The target is a MORN repeat-containing protein from unclassified viruses.

Target sequence: MTTKTIEIDWAPRRPKCRYTEVDGMRTGDFTEWWDNRQVKTKCTYRDGQLDGAYTEWWPDGCKRAEYVYSNGVRDGPATIYHRSGLPESTRVYVAGKLHGEYHEWWQNGNKRVECTYADDLRDGPYKSWHASGGVFVETNYRAGFDHGVRVMRNVDGMLLWHSRYIDGKKVEELIKTTSGTR

Starting minibinder sequence: RKLKFPGGDDDDSDIDVDGFSEESIEQLRKLIEAYRKAPRAKRAELRDKIFELYGAGIQYAELLAQLR

A model of the two together, with the target as the first chain:
């Protein structure tokens, strides 16, 4: 059994990355830094594959993203962050594919998107909001295709679009805004 | 000015973009092009972005019309 700590540097005493190998395979903690000594990436390996928590930061020290890995693939919750530190989006991976709830937020913390995935495809209700908090789009998906009613509203709640779909095909168009008519 | 708008998988009807900013029209053209190149099963996310830009463009055009 051969254990070896590897460090690559930007300059003397200013590391770029550090990790451990056991018998030539990455094992345990991996850390990568920006050239300003702030952490860029922190993750964990097992038998040469990502396994466990995975975190990224911006050069100013703000968190950028978090993932969970299992046997080299994403498996578990993931969060992407706005530069403010508030969540930008959350999602769930199962064996490398999106599966479960998906959420997005505007930089002001208001909801932006809610939907659901099954096996990397949108499946179920979809809702989005304007940054001011009013409902923007409501629709439904089945296996990645529009299925049901789609509506879109402006910030004042006025209906701009109303269509109905079956398996991605528009089967009814009730409202479509035309410019210059009002 | 009109754009071919992917309101459904086999729908390419015109929409009016009168009063939209040139930046919004350019972004909308790019997203529509990306949508048409994407595999059919992956188009949902691009269509939502297209609707988002379209809705934002309508709001901008309405505000400009009120200032006349």
């Amino acid at each position: 059994m051969t254990t070896k700590t590897i460090e690559i540097d930007w300059a003397p005493r200013r590391p770029k990355c550090r990790y451990t190998e056991v018998d030539g395979m990455r094992t345990g903690d991996f850390t990568e830094w920006w050239d300003n000594r702030q952490v860029k990436t922190k993750c964990t390996y097992r038998d040469g594959q990502l396994d466990g928590a995975y975190t990224e930061w911006w050069p100013d020290g703000c968190k950028r993203a978090e993932y969970v890995y299992s046997n080299g693939v994403r498996d578990g919750p993931a969060t992407i962050y706005h530069r403010s530190g508030l969540p930008e989006s959350t999602r769930v991976y199962v064996a490398g594919k999106l599966h479960g709830e998906y959420h997005e937020w505007w930089q002001n913390g208001n909801k932006r998107v809610e939907c659901t995935y099954a096996d990397d495809l949108r499946d179920g209700p979809y809702k989005s909001w304007h940054a001011s908090g009013g409902v923007f789009v409501e629709t439904n998906y089945r296996a990645g295709f529009d299925h049901g009613v789609r509506v879109m509203r402006n910030v004042d709640g006025m209906l701009l679009w109303h269509s109905r779909y079956i398996d991605g095909k528009k089967v009814e168009e009730l409202i479509k805004t035309t410019s210059g008519t009002r | 000015r009109k754009l071919k708008f992917p309101g459904g998988d086999d729908d390419d009807s015109d929409i009016d973009v009168d009063g939209f900013s040139e930046e919004s029209i350019e972004q909308l053209r790019k997203l529509i092009e990306a949508y048409r190149k994407a595999p059919r099963a992956k188009r949902a996310e691009l269509r939502d972005k297209i609707f988002e830009l379209y809705g934002a463009g309508i709001q901008y055009a309405e505000l400009l019309a009120q200032l006349r």

Nothing here was measured; all structures and all effects on binding are a model's predictions.

The first round makes the substitution D48V in the binder's second helix, where Asp48 forms salt bridges with target Arg122 and Arg150, rests against Tyr126 and hydrogen-bonds to Tyr141. The variant shows poorer predicted binding than the start, which remains the running best. It cannot be placed reliably on the target, plausibly because valine offers the arginines no countercharge.

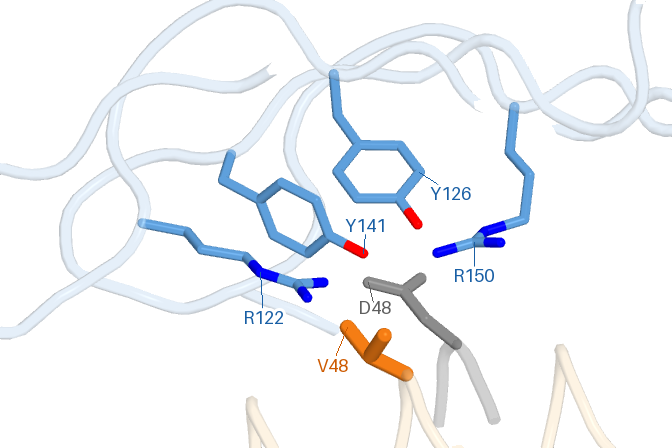
D48V, with the old side chain in gray, the new one in orange, and target Arg122, Tyr126, Tyr141 and Arg150 in blue. In every panel, a dashed line is a polar contact in that particular model; some don't hold up in repeat predictions, and the text doesn't count them.

Round two tries G8M at a loop glycine that grazes target Tyr165 and Gly168. The computed consequence for complex formation is little or no difference. Methionine finds no lasting partner and the binder shifts, with contacts gained elsewhere perhaps offsetting those lost.

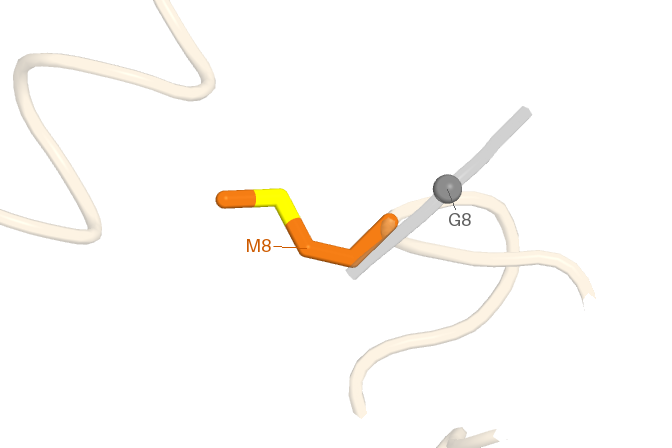
G8M, with the old binder laid onto the new pose.

In round three, F5R replaces a loop phenylalanine lying against target Trp161. In the model, it appears to compromise binding severely. No dependable pose emerges, suggesting that this design relies on an aromatic contact that charged arginine cannot reproduce.

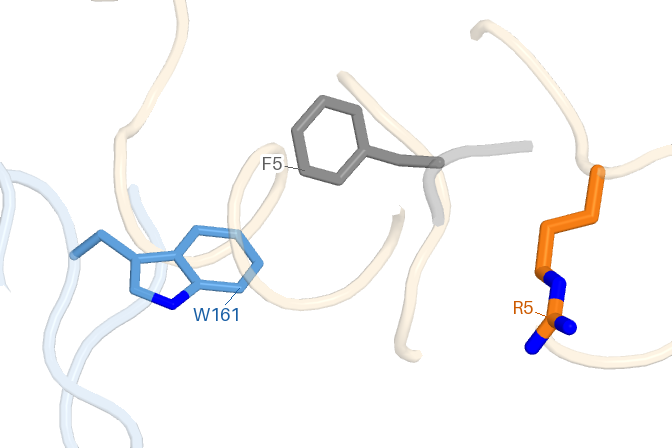
F5R beside target Trp161, with the variant laid onto the earlier design's pose.

Round four makes I58P, at a helical isoleucine touching target Leu160. For predicted binding, it is likely a wash. Proline holds no stable contact and the binder sits differently, so the isoleucine contact seems dispensable.

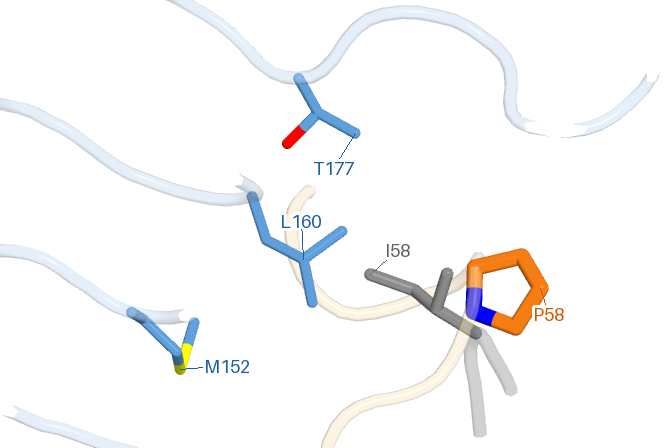
I58P with target Met152, Leu160 and Thr177.

Round five brings R40N to the second helix, where Arg40 leans on target Phe145. Owing to this substitution, the modelled complex weakens. Its pose is uncertain, but asparagine is probably too short to cover the ring as arginine does.

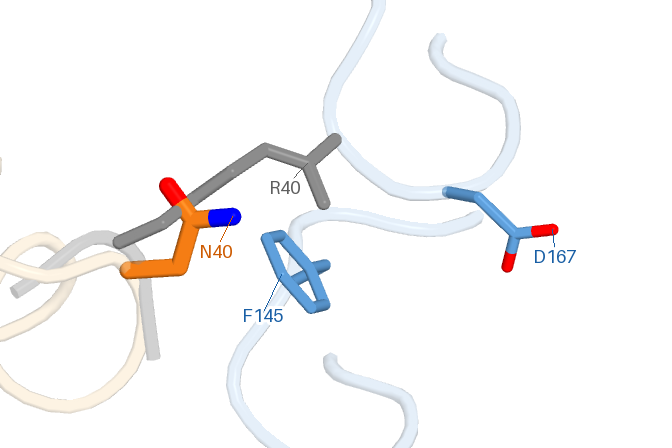
R40N with target Phe145 and Asp167.

Round six tests E62V at a helical glutamate that only brushes target Asn154 and Met158. The substitution is about neutral for predicted binding. The pose changes and valine has no consistent partner, as might be expected at the margin of an interface.

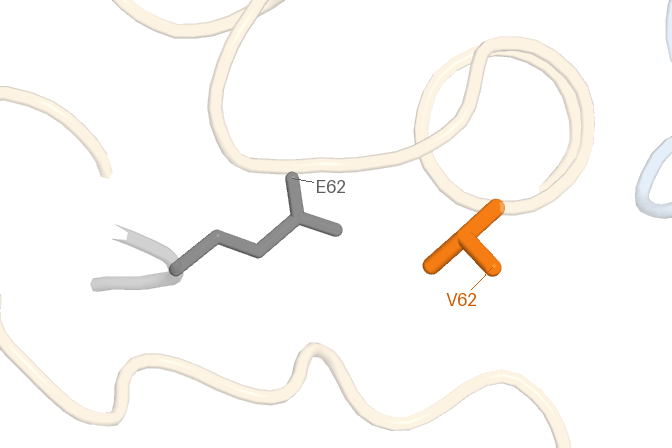
E62V, with the old binder superimposed on the new pose.

In round seven, E52F replaces a helical glutamate that pairs with target Arg112 and lies against Phe136. The variant shows poorer computed binding. The model settles on no clear arrangement; presumably an added ring cannot repay the loss of the salt bridge.

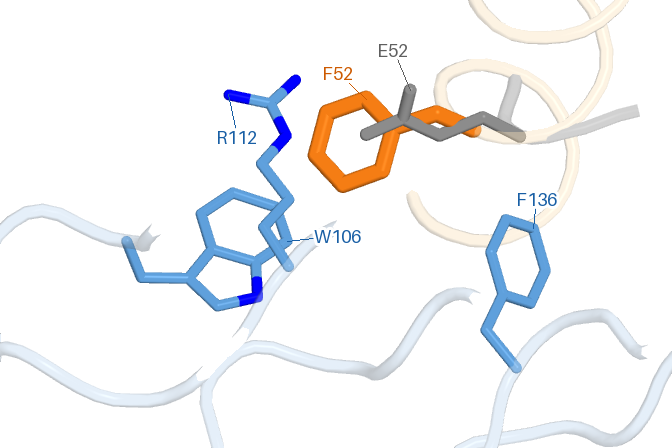
E52F with target Trp106, Arg112 and Phe136.

Round eight makes G55A, at a helical glycine that scarcely reaches target Phe136 and Met152. The predicted consequence for complex formation is a gain, and this variant becomes the running best. Alanine nestles against both residues, although binder Asp48 loses some contacts, including its bridge to target Arg150. The methyl group probably fills a small gap, and alanine also favors a helix more than glycine does.

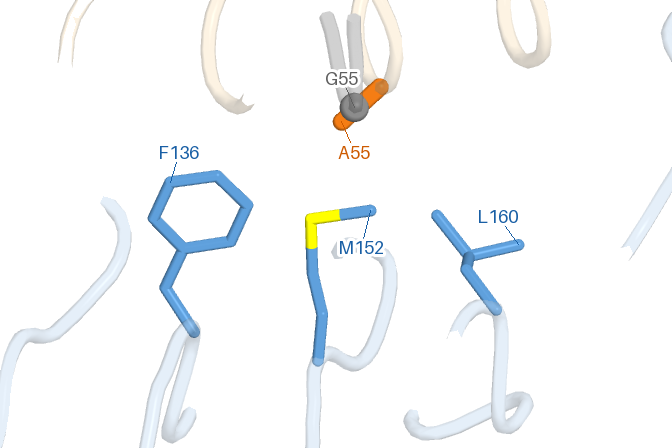
G55A with target Phe136, Met152 and Leu160.

Round nine applies D48G to this design, in which Asp48 pairs with target Arg122 and hydrogen-bonds to Tyr126. It appears to compromise predicted binding badly. As with valine, no trustworthy pose results. Since both a branched side chain and its absence do worse, the carboxylate itself probably matters.

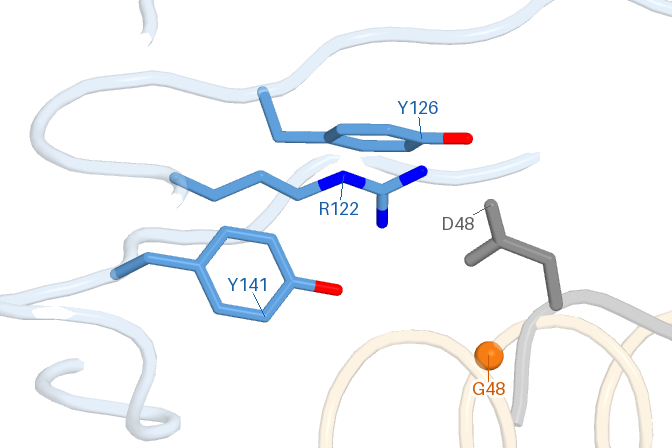
D48G with target Arg122, Tyr126 and Tyr141.

Round ten tries D12F at a loop aspartate with no regular target partner. By the model's estimate it is likely an improvement, and it joins G55A in the running best. Phe12 has no regular partner either, so its own contacts do not explain the gain. The effect may be indirect: binder Asp11 now lies against target Trp161 and Tyr165 and hydrogen-bonds to the latter, while binder Phe5 leaves Trp161.

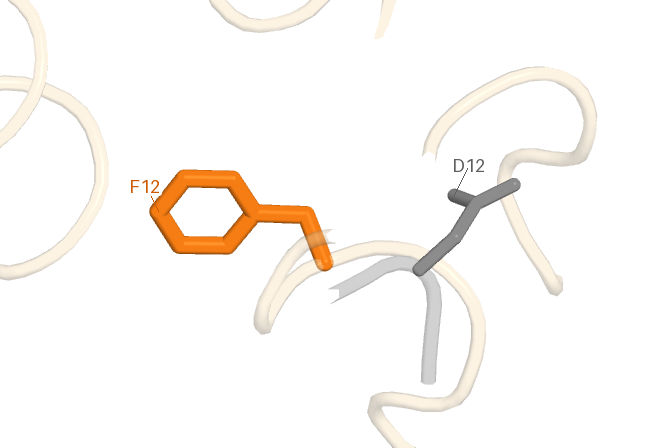
D12F, with the old binder laid onto the new pose.

In round eleven, D14Q alters a loop aspartate in glancing contact with target Lys176. With this change, the complex is predicted to weaken greatly. Glutamine makes no lasting contact, the binder shifts, and its Asp11 loses hold of target Trp161 and Tyr165. A negative charge near the lysine may help position the whole loop.

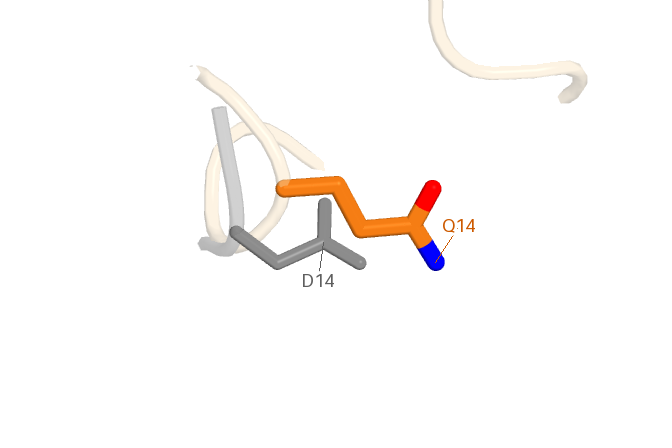
D14Q, with the old binder overlaid on the new pose.

Round twelve makes E62Q, where the glutamate now just skims target Arg182. This is essentially neutral for computed binding and is not kept. Glutamine only brushes target Asn154, Thr177 and Thr178. Together with E62V, this suggests that the position contributes little.

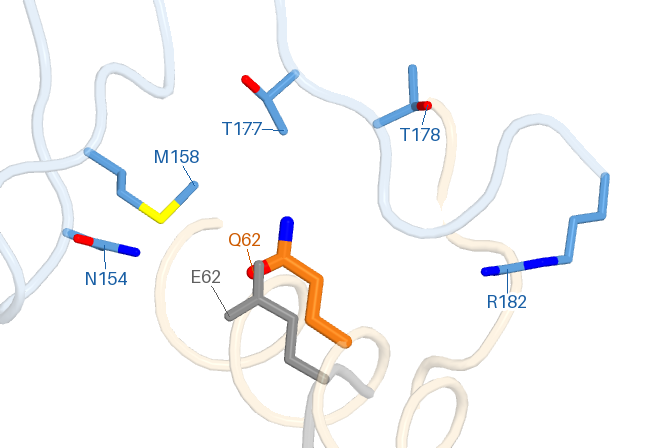
E62Q with target Asn154, Met158, Thr177, Thr178 and Arg182.

Round thirteen tests D11P. In the binder's loop, Asp11 contacts target Trp161, hydrogen-bonds to Tyr165 and forms a salt bridge with Lys170. The variant shows far poorer predicted binding. Proline retains only some packing against Tyr165, and the binder's second helix loses contacts too. The likely cause is that proline can supply neither polar interaction, and it may also constrain the loop.

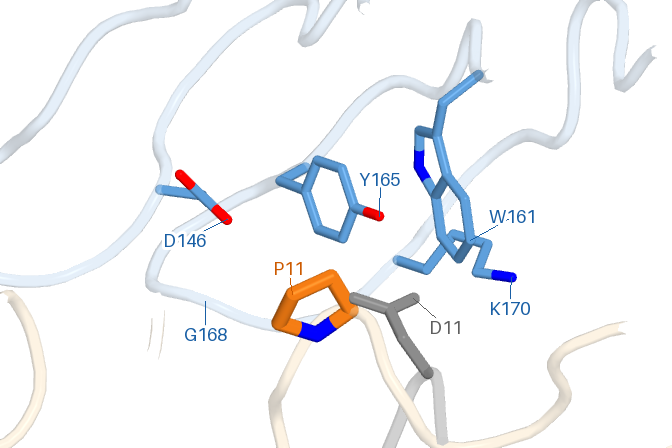
D11P with target Trp161, Tyr165 and Lys170.

In round fourteen, F51D replaces a helical phenylalanine set against target Arg150, Met152 and Trp161. The modelled effect on complex formation is a gain, and F51D is carried into the running best. Asp51 forms a salt bridge with target Arg150 while fitting against Phe136, Val137 and Met152. Although the surroundings are largely hydrophobic, the aspartate probably helps by giving Arg150 an acidic partner, a role binder Asp48 gave up with G55A.

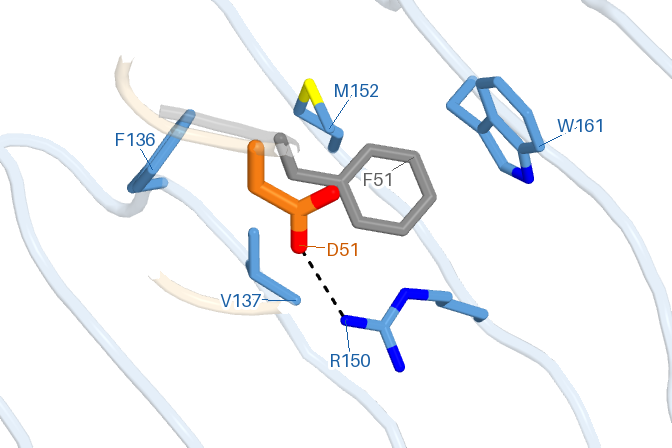
F51D with target Phe136, Val137, Arg150, Met152 and Trp161.

Round fifteen makes R47H, at a helical arginine that presses against target Arg150 despite their like charges. In the calculation, it appears to compromise binding. Histidine hydrogen-bonds to target Asp146 and Arg150, but binder Asp14 loses its salt bridge to target Lys176, and binder Glu45 its hydrogen bond to target Tyr117. Such losses may outweigh the new contacts and the relief of repulsion.

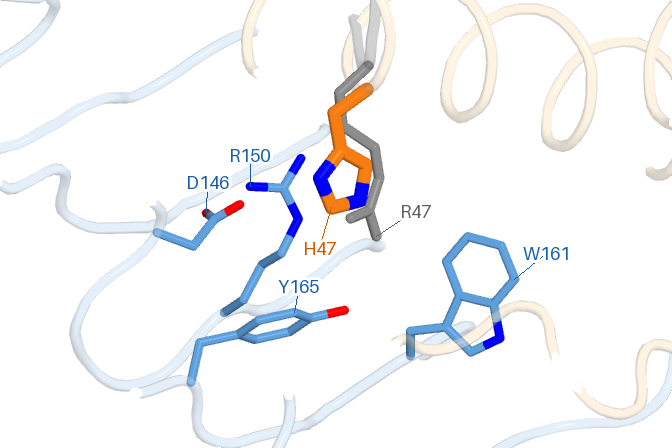
R47H with target Asp146, Arg150, Trp161 and Tyr165.

Round sixteen tries I58R, where the isoleucine now rests on target Thr177. It is likely a wash for predicted binding, leaving the running best unchanged. Arginine lies against target Leu160 instead, apparently trading one modest contact for another at a position that also tolerates proline.

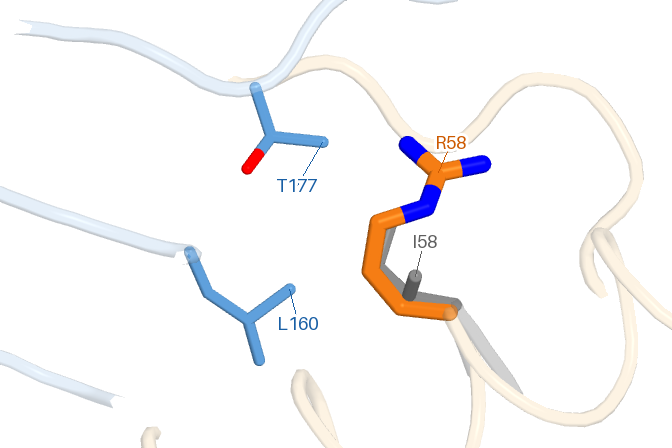
I58R with target Leu160 and Thr177.

The best design overall combines G55A, D12F and F51D, and is predicted to bind far better than the start, in a confidently modelled pose.

Its sequence: RKLKFPGGDDDFSDIDVDGFSEESIEQLRKLIEAYRKAPRAKRAELRDKIDELYAAGIQYAELLAQLR

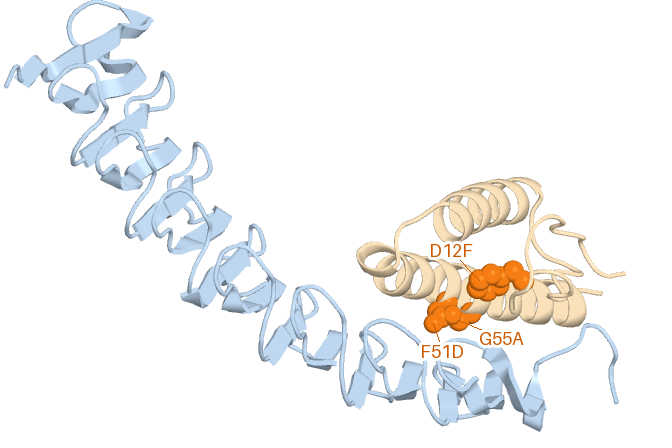
The whole final complex, with the target in pale blue, the binder in pale orange and the side chains that differ from the start as orange spheres.

Against this target, the predictions favor a helix that presents acidic side chains to arginines set among aromatic rings. Binder Asp48 meets target Arg122, Asp51 meets Arg150, and Glu52 meets Arg112. On the same helix, they prefer alanine to glycine at position 55, against target Phe136, and a long arginine to asparagine at position 40, across target Phe145. Binder Arg47 fares better than histidine despite the like charge nearby, while positions 58 and 62 accept the substitutions tried without benefit.

In the binder's loop, the predictions favor Asp11, facing target Trp161, Tyr165 and Lys170, and Asp14, facing target Lys176. Phenylalanine is preferred to aspartate at position 12, apparently for an indirect reason. They argue against arginine in place of binder Phe5, at least while that ring lies on target Trp161, and most consistently against removing the acids at binder positions 11, 14, 48 and 52.